Q: The target is a glutathione transferase from a flowering plant, with this sequence: MVVKVYGPHCASAKRVLVCLVEKEIEFEVVPINVLKGEHKDPEYLKLQPFGNVPVIKDGDYTLYESRAIMRYYAEKYRSQGVELLGKTIEEKGLVEQWLEVEAHNFNPPAYNLVIHVLFPSLLVDGTPDPKVIEESEAKLVKVLNIYEERLSKNKYLAGDFFSLADISHLPFTDYIVNNMGKDYLIKERKNVSAWWDDISSRPSWNKILESYRPPV

The starting design is a 69-residue minibinder: GELSEDDYAFLRDRLREFFAFLDERSFESLLAAFAEAFEDFLDDNGGPSREEKDEFIRESAAAQAESLI

A model of the two together, with the target as the first chain:
């Protein structure tokens, strides 16, 4: 059975798609035309009640939230492709820790920067707020300084192995480095920079970027 | 297409403002998708005002932006 991935072009979906490629899992993409409101159709809302993307459908099984989807497939297919959850319960604990760090500490300030700099149409009045940008950058700097110390002692966030914790950072870090004029946030930190160069050079990431470039 | 030159230029200018970071290849792909949706809007709403056109484009840009995150 081929996994169906709804909404392949969103940043969050790219977490899932990279995971599927790394695990050597066959998948099919199903575009969601948000310009025609398909993400709010009653039938889509049965799959994802918040009207968000991505969603996966695997036979009769439906799952949403990109970070949950990654965990599901990394566990289901442990014996093929790249191991993404670590080899021991202790390593898995660190993978989970750094996934939560990404979700709760990295993503919120990164999200605010991305919205204000790249997607001001999402703002209430459509106008970037310089104070929010400054505050979000300051928060992200504190997070990246913690990453710099961690990566001075480990090749990847969870340890000396590539994992879901690294994958989860790919989409928003890509925006920061390549689209916002703020690559200095990554590049002035020697170990964060080396980490970014390593994870962003992976064939899985480059395949997904080329195949599903925003928009459409 | 069905878009007038004025409507196409209006759409293109608004999208360039909303998605200034896109390279030209990506922008042209986005513009093509929006042009189709805008044609449908115009077909469904016979003779919308300039303000109604702008509102459609702004709301569509926000929906597209949300889907890209």

What is its site like?

A: The target offers a largely hydrophobic patch around Y111, I115, F119 and F172, backbone groups at A11 and S12, a stretch from N33 to K36, and a tail running from R213 to V216. All structures and outcomes here are computed, resting on a prediction model's interface score without experimental confirmation.

Q: The first candidate has the binder mutations A33Y and L68M. How does it fare?

A: A33 rests against target V216, while L68 touches target F119 and P214 and makes backbone hydrogen bonds to A11 and Y175. The candidate is superior by the score and becomes the best design so far. Y33 hydrogen-bonds to target N33 and lies against L35 and P215, while M68 keeps leucine's contacts. Tyrosine's longer reach may help, but neither mutation is tested alone.

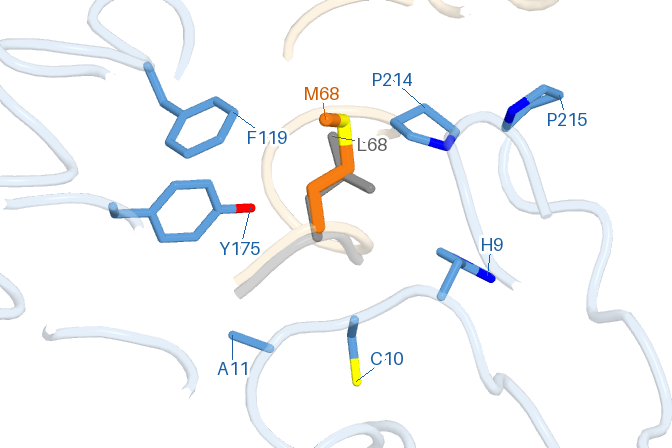
L68M near target A11, F119 and P214, with the old side chain gray, the new one orange and target residues blue. Only one of the repeated predictions is pictured each time, with dashes for its possible hydrogen bonds; a bond that most other predictions lack is treated as absent in the text.

Q: Building on that, what about F19N with Y33V?

A: F19 leans on target F119, and Y33 meets target N33, L35 and P215. This is a large predicted loss. The model cannot place the binder reliably, so blaming lost aromatic packing is only an inference.

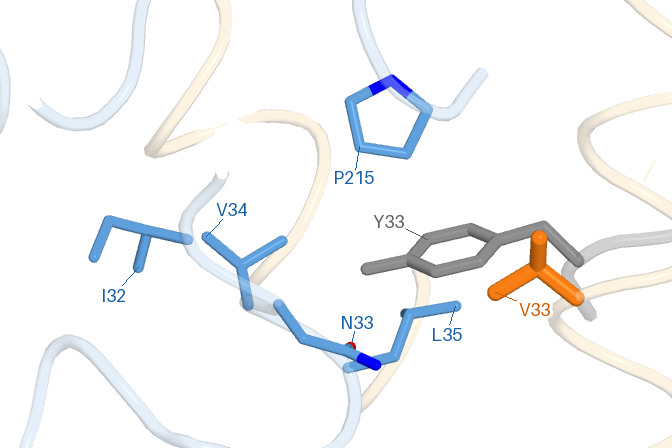
Y33V beside target N33, L35 and P215.

Q: And A65R with I69W?

A: A65 sits against target F119 and L122. I69 nestles among target Y111, I115, F119 and F172, its backbone bonded to A11 and S12. By the score, the pair is far inferior. No dependable pose emerges; either larger side chain might crowd the patch.

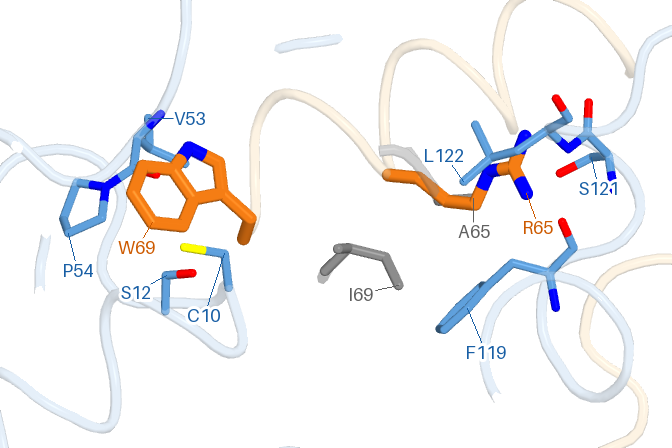
I69W and A65R laid onto the earlier design's pose, near target S12, F119 and L122.

Q: What happens with A65F and M68I?

A: A65 touches target F119 and L122, and M68 lies on target F119 and P214. A large predicted loss follows, with the binder's placement uncertain. Phenylalanine may be too bulky, or branched isoleucine may fit poorly.

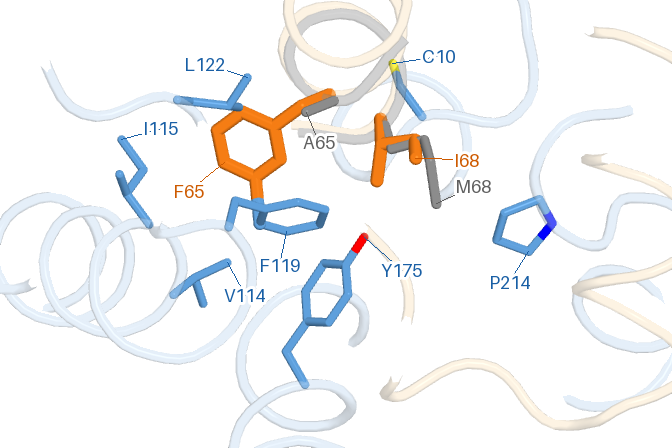
M68I and A65F with target F119, L122 and P214.

Q: How do D23E and Y33F do?

A: D23 forms a salt bridge with target R213, and Y33 hydrogen-bonds to target N33. The candidate is far inferior by the score. The mutations merely lengthen an acid and remove a hydroxyl, and there is no trustworthy pose to explain the drop.

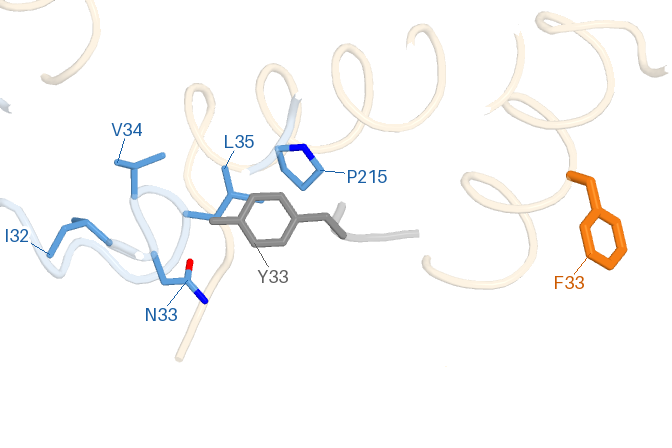
Y33F laid onto the earlier design's pose, beside target N33 and L35.

Q: What about F21L and A65P?

A: F21 contacts target L118, F119 and N179, and A65 meets target F119 and L122. The predicted loss is large, and the binder's position is unresolved. Proline may disrupt the binder's third helix, and leucine may not replace the ring's packing.

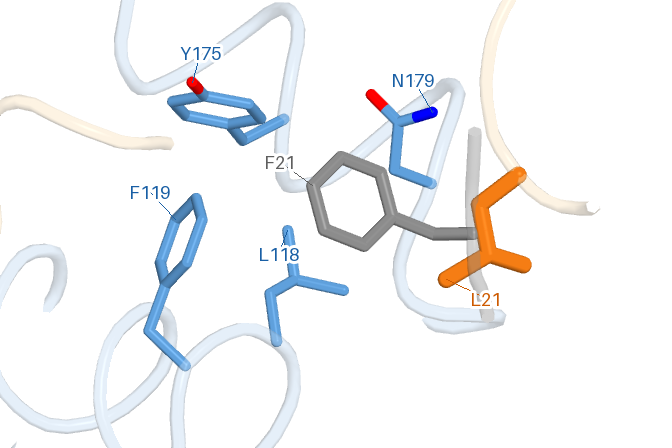
F21L laid onto the earlier design's pose, near target L118, F119 and N179.

Q: And Y33E with F34W?

A: Both original residues touch target L35, and Y33 also meets target N33 and P215. The score is essentially unchanged, so neither mutation is kept. E33 only grazes target L35 and P215, while W34 still rests on L35. Either tyrosine's hydrogen bond is dispensable or tryptophan compensates.

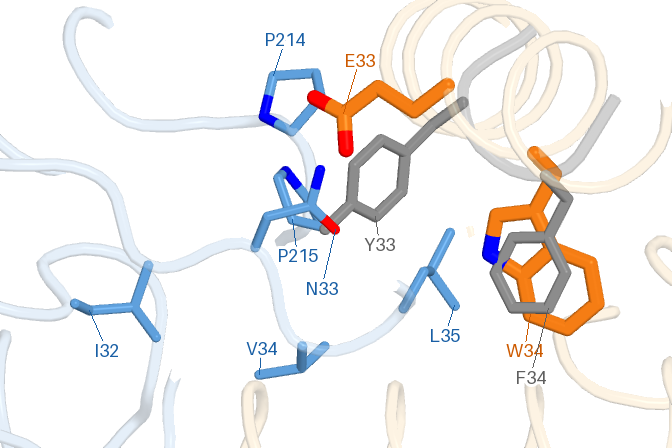
Y33E and F34W near target N33, L35 and P215.

Q: What do A32K and I69L do?

A: A32 has no lasting target contact, while I69 occupies the hydrophobic patch. They bring a predicted gain, and both carry forward. K32 also lacks a steady partner. L69 still meets target Y111, I115, F119 and F172, and its backbone bonding shifts from target A11 and S12 to S12 alone. Leucine's shape may seat the chain end better, though lysine could contribute indirectly.

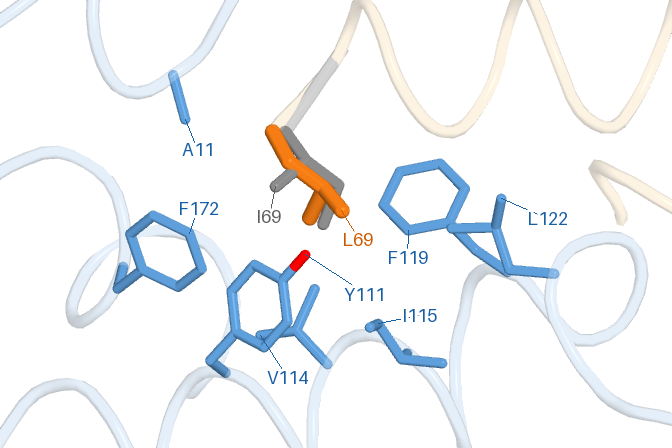
I69L among target Y111, I115, F119 and F172.

Q: How about R25D with F34D?

A: R25 forms a salt bridge with target E210 and lies against R213 despite their like charges. F34 covers target L35. The result is far inferior by the score. D25 has no stable contact, D34 hardly reaches L35, and binder D40 loses its salt bridge to target K36. Lost charge pairing and hydrophobic cover probably outweigh the contacts gained elsewhere.

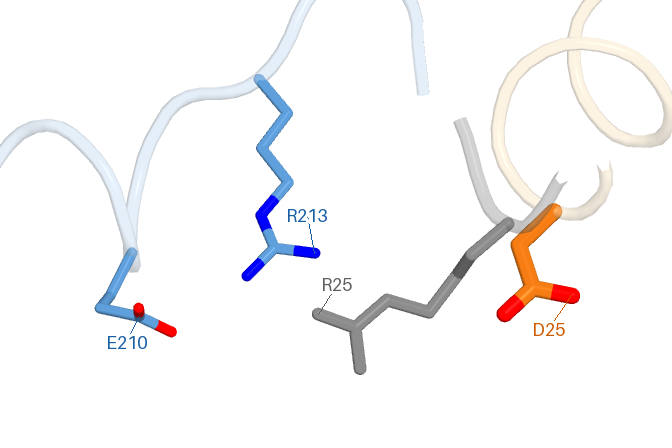
R25D beside target E210 and R213.

Q: And D23K with S67T?

A: D23 pairs with target R213, and S67 touches target V34. This gives a large predicted loss and no reliable placement. Lysine could repel the arginine, though threonine's branching may also strain the binder's helix.

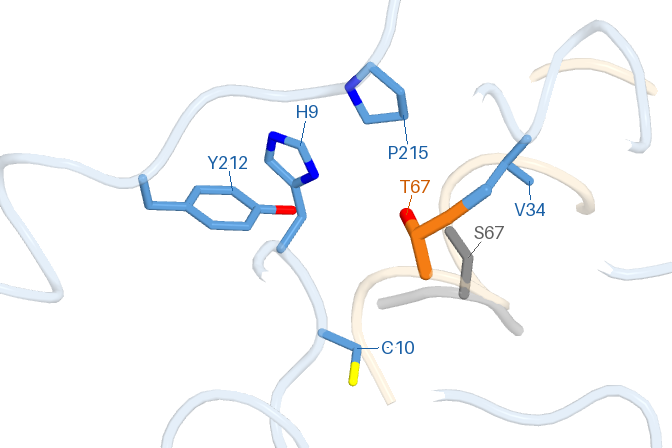
S67T near target H9 and V34.

Q: What comes of S26D and S60A?

A: S26 only brushes target R213, P214 and P215, and S60 skims target L35. This candidate is superior by the score and becomes the best design so far. D26 forms a salt bridge with target R213 and rests on P214, A60 stays marginal, and binder S67 gains a backbone hydrogen bond to target H9. The new charge pair is a plausible cause, although alanine also favors helices.

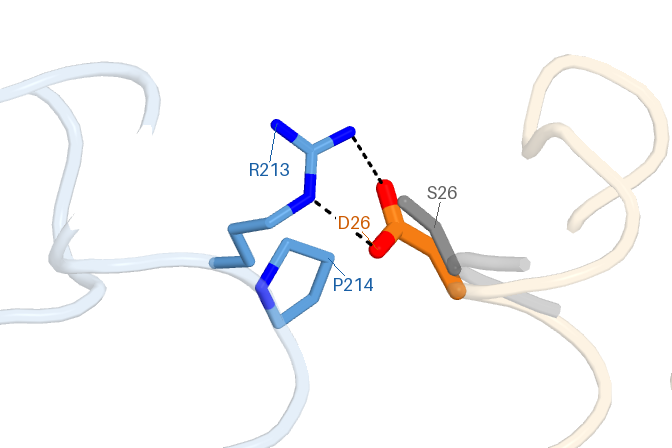
S26D beside target R213 and P214.

Q: What about A9Q and L30I?

A: A9 has no regular partner, and L30 contacts target P215. The score stays about level, and neither is retained. Q9 remains unengaged, while I30 touches target P214 as well as P215, apparently to little effect.

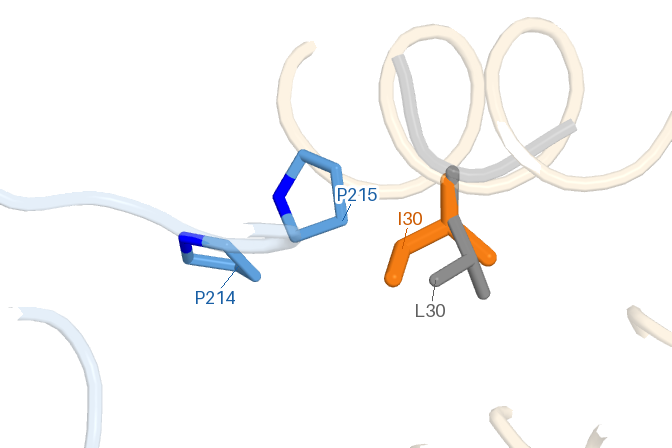
L30I with target P214 and P215.

Q: And F18H with S67A?

A: F18 lies on target S121, while S67 hydrogen-bonds to target H9 and touches V34. There is no clear predicted gain or loss, so the design stays as it is. H18 grazes target L118 and S121, and A67 keeps only target V34. The H9 bonds therefore seem dispensable.

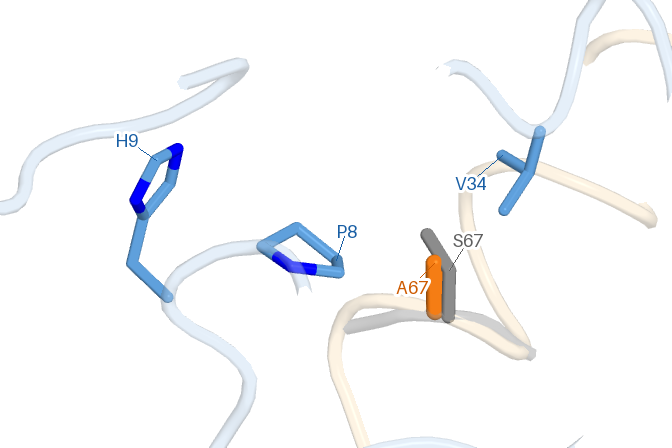
S67A near target H9 and V34.

Q: How do A63I and E66Q fare?

A: A63 just reaches target V34, as E66 does target L122. The candidate roughly ties with the best design so far and is set aside. I63 now presses against target V34, and Q66 hydrogen-bonds to target Y111. These added contacts do not explain the flat result.

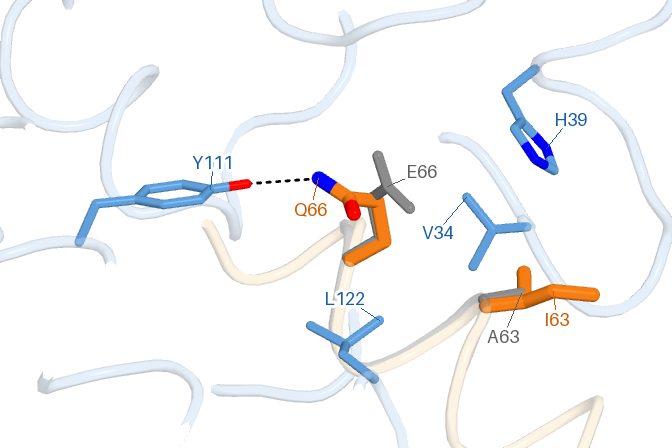
A63I and E66Q with target V34, Y111 and L122.

Q: What about F18V with L22F?

A: F18 rests on target S121, and L22 lightly touches target P214. The score rates this far inferior. V18 keeps its contact and F22 settles onto P214, but binder A61 and A62 lose contacts with target S121, and binder S67 loses its backbone bond to target H9. The mutations may shift the third helix.

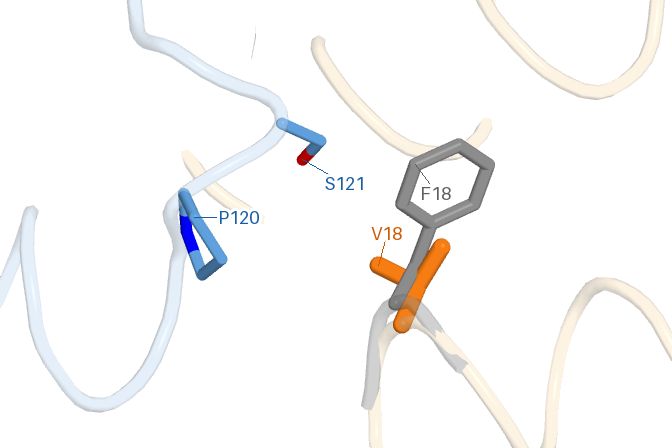
F18V beside target P120 and S121.

Q: And A65L with E66K?

A: A65 meets target F119 and L122, and E66 skims L122. Together the mutations are a predicted loss. L65 keeps both partners and K66 leans on L122, but binder F19 loses target F119 and binder F21 loses target N179. Leucine may wedge the surfaces apart, consistent with the other bulky replacements at 65.

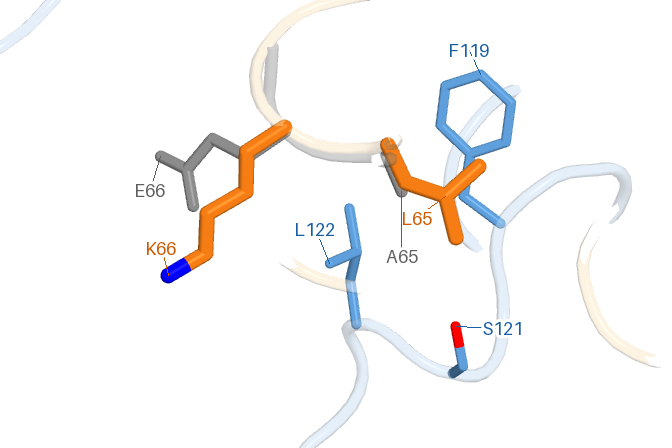
A65L and E66K near target F119, S121 and L122.

Q: What do D26L and A37I do?

A: D26 engages target R213 and P214, and A37 sits against target L35. The predicted loss is large. Neither new residue holds a contact, binder D23 loses its bridge to target R213, and binder Y33 loses its bond to target N33. Removing a charge or adding bulk may dislodge the second helix.

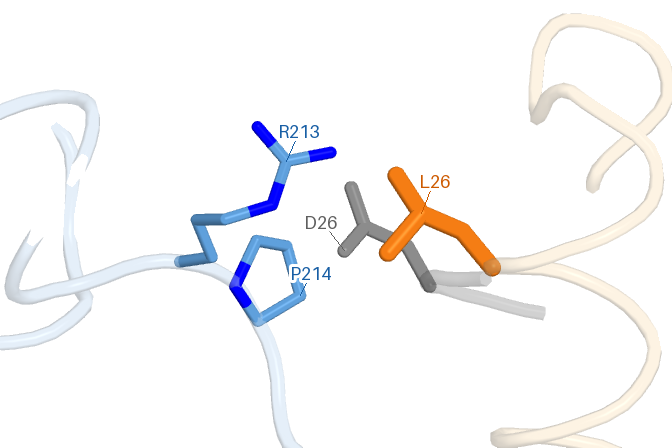
D26L beside target R213 and P214.

Q: Which design is best overall?

A: The one carrying S26D, A32K, A33Y, S60A, L68M and I69L. It is far superior to the start by the score, with a confidently predicted interface. Its sequence is: GELSEDDYAFLRDRLREFFAFLDERDFESLLKYFAEAFEDFLDDNGGPSREEKDEFIREAAAAQAESML

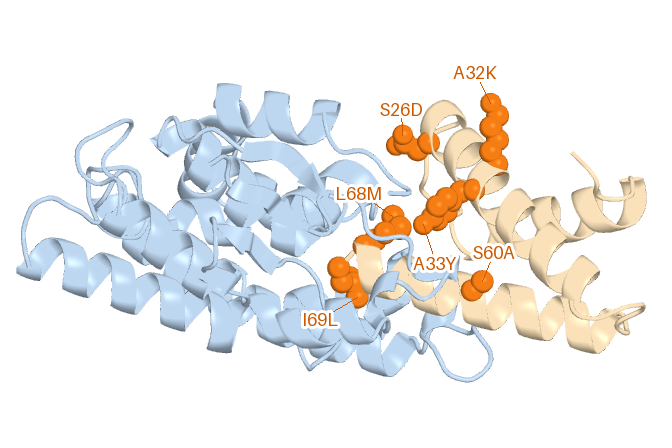
The whole final complex, with the target pale blue, the binder pale orange and side chains that differ from the start as orange spheres.

Q: What does this target want from a binder?

A: The mutations come in pairs, so single-position lessons are inferences. The predictions favor hydrophobic packing around target F119: aromatic rings at binder positions 19 and 21, a small alanine at 65, methionine at 68 and leucine at 69, with the last two bonding through their backbones to target A11 and S12.

Near the target's tail, they favor complementary charges, with binder D23 and D26 facing target R213 and binder R25 facing target E210. Binder Y33, F34 and A37 cover target L35, although glutamate at 33 is tolerated alongside tryptophan at 34. Extra contacts from binder positions 30, 63 and 66 bring no evident benefit.

The predictions argue against bulk or proline at binder position 65, tryptophan at 69, reversed charges at 23 or 25, aspartate at 34, and leucine at 26 paired with isoleucine at 37.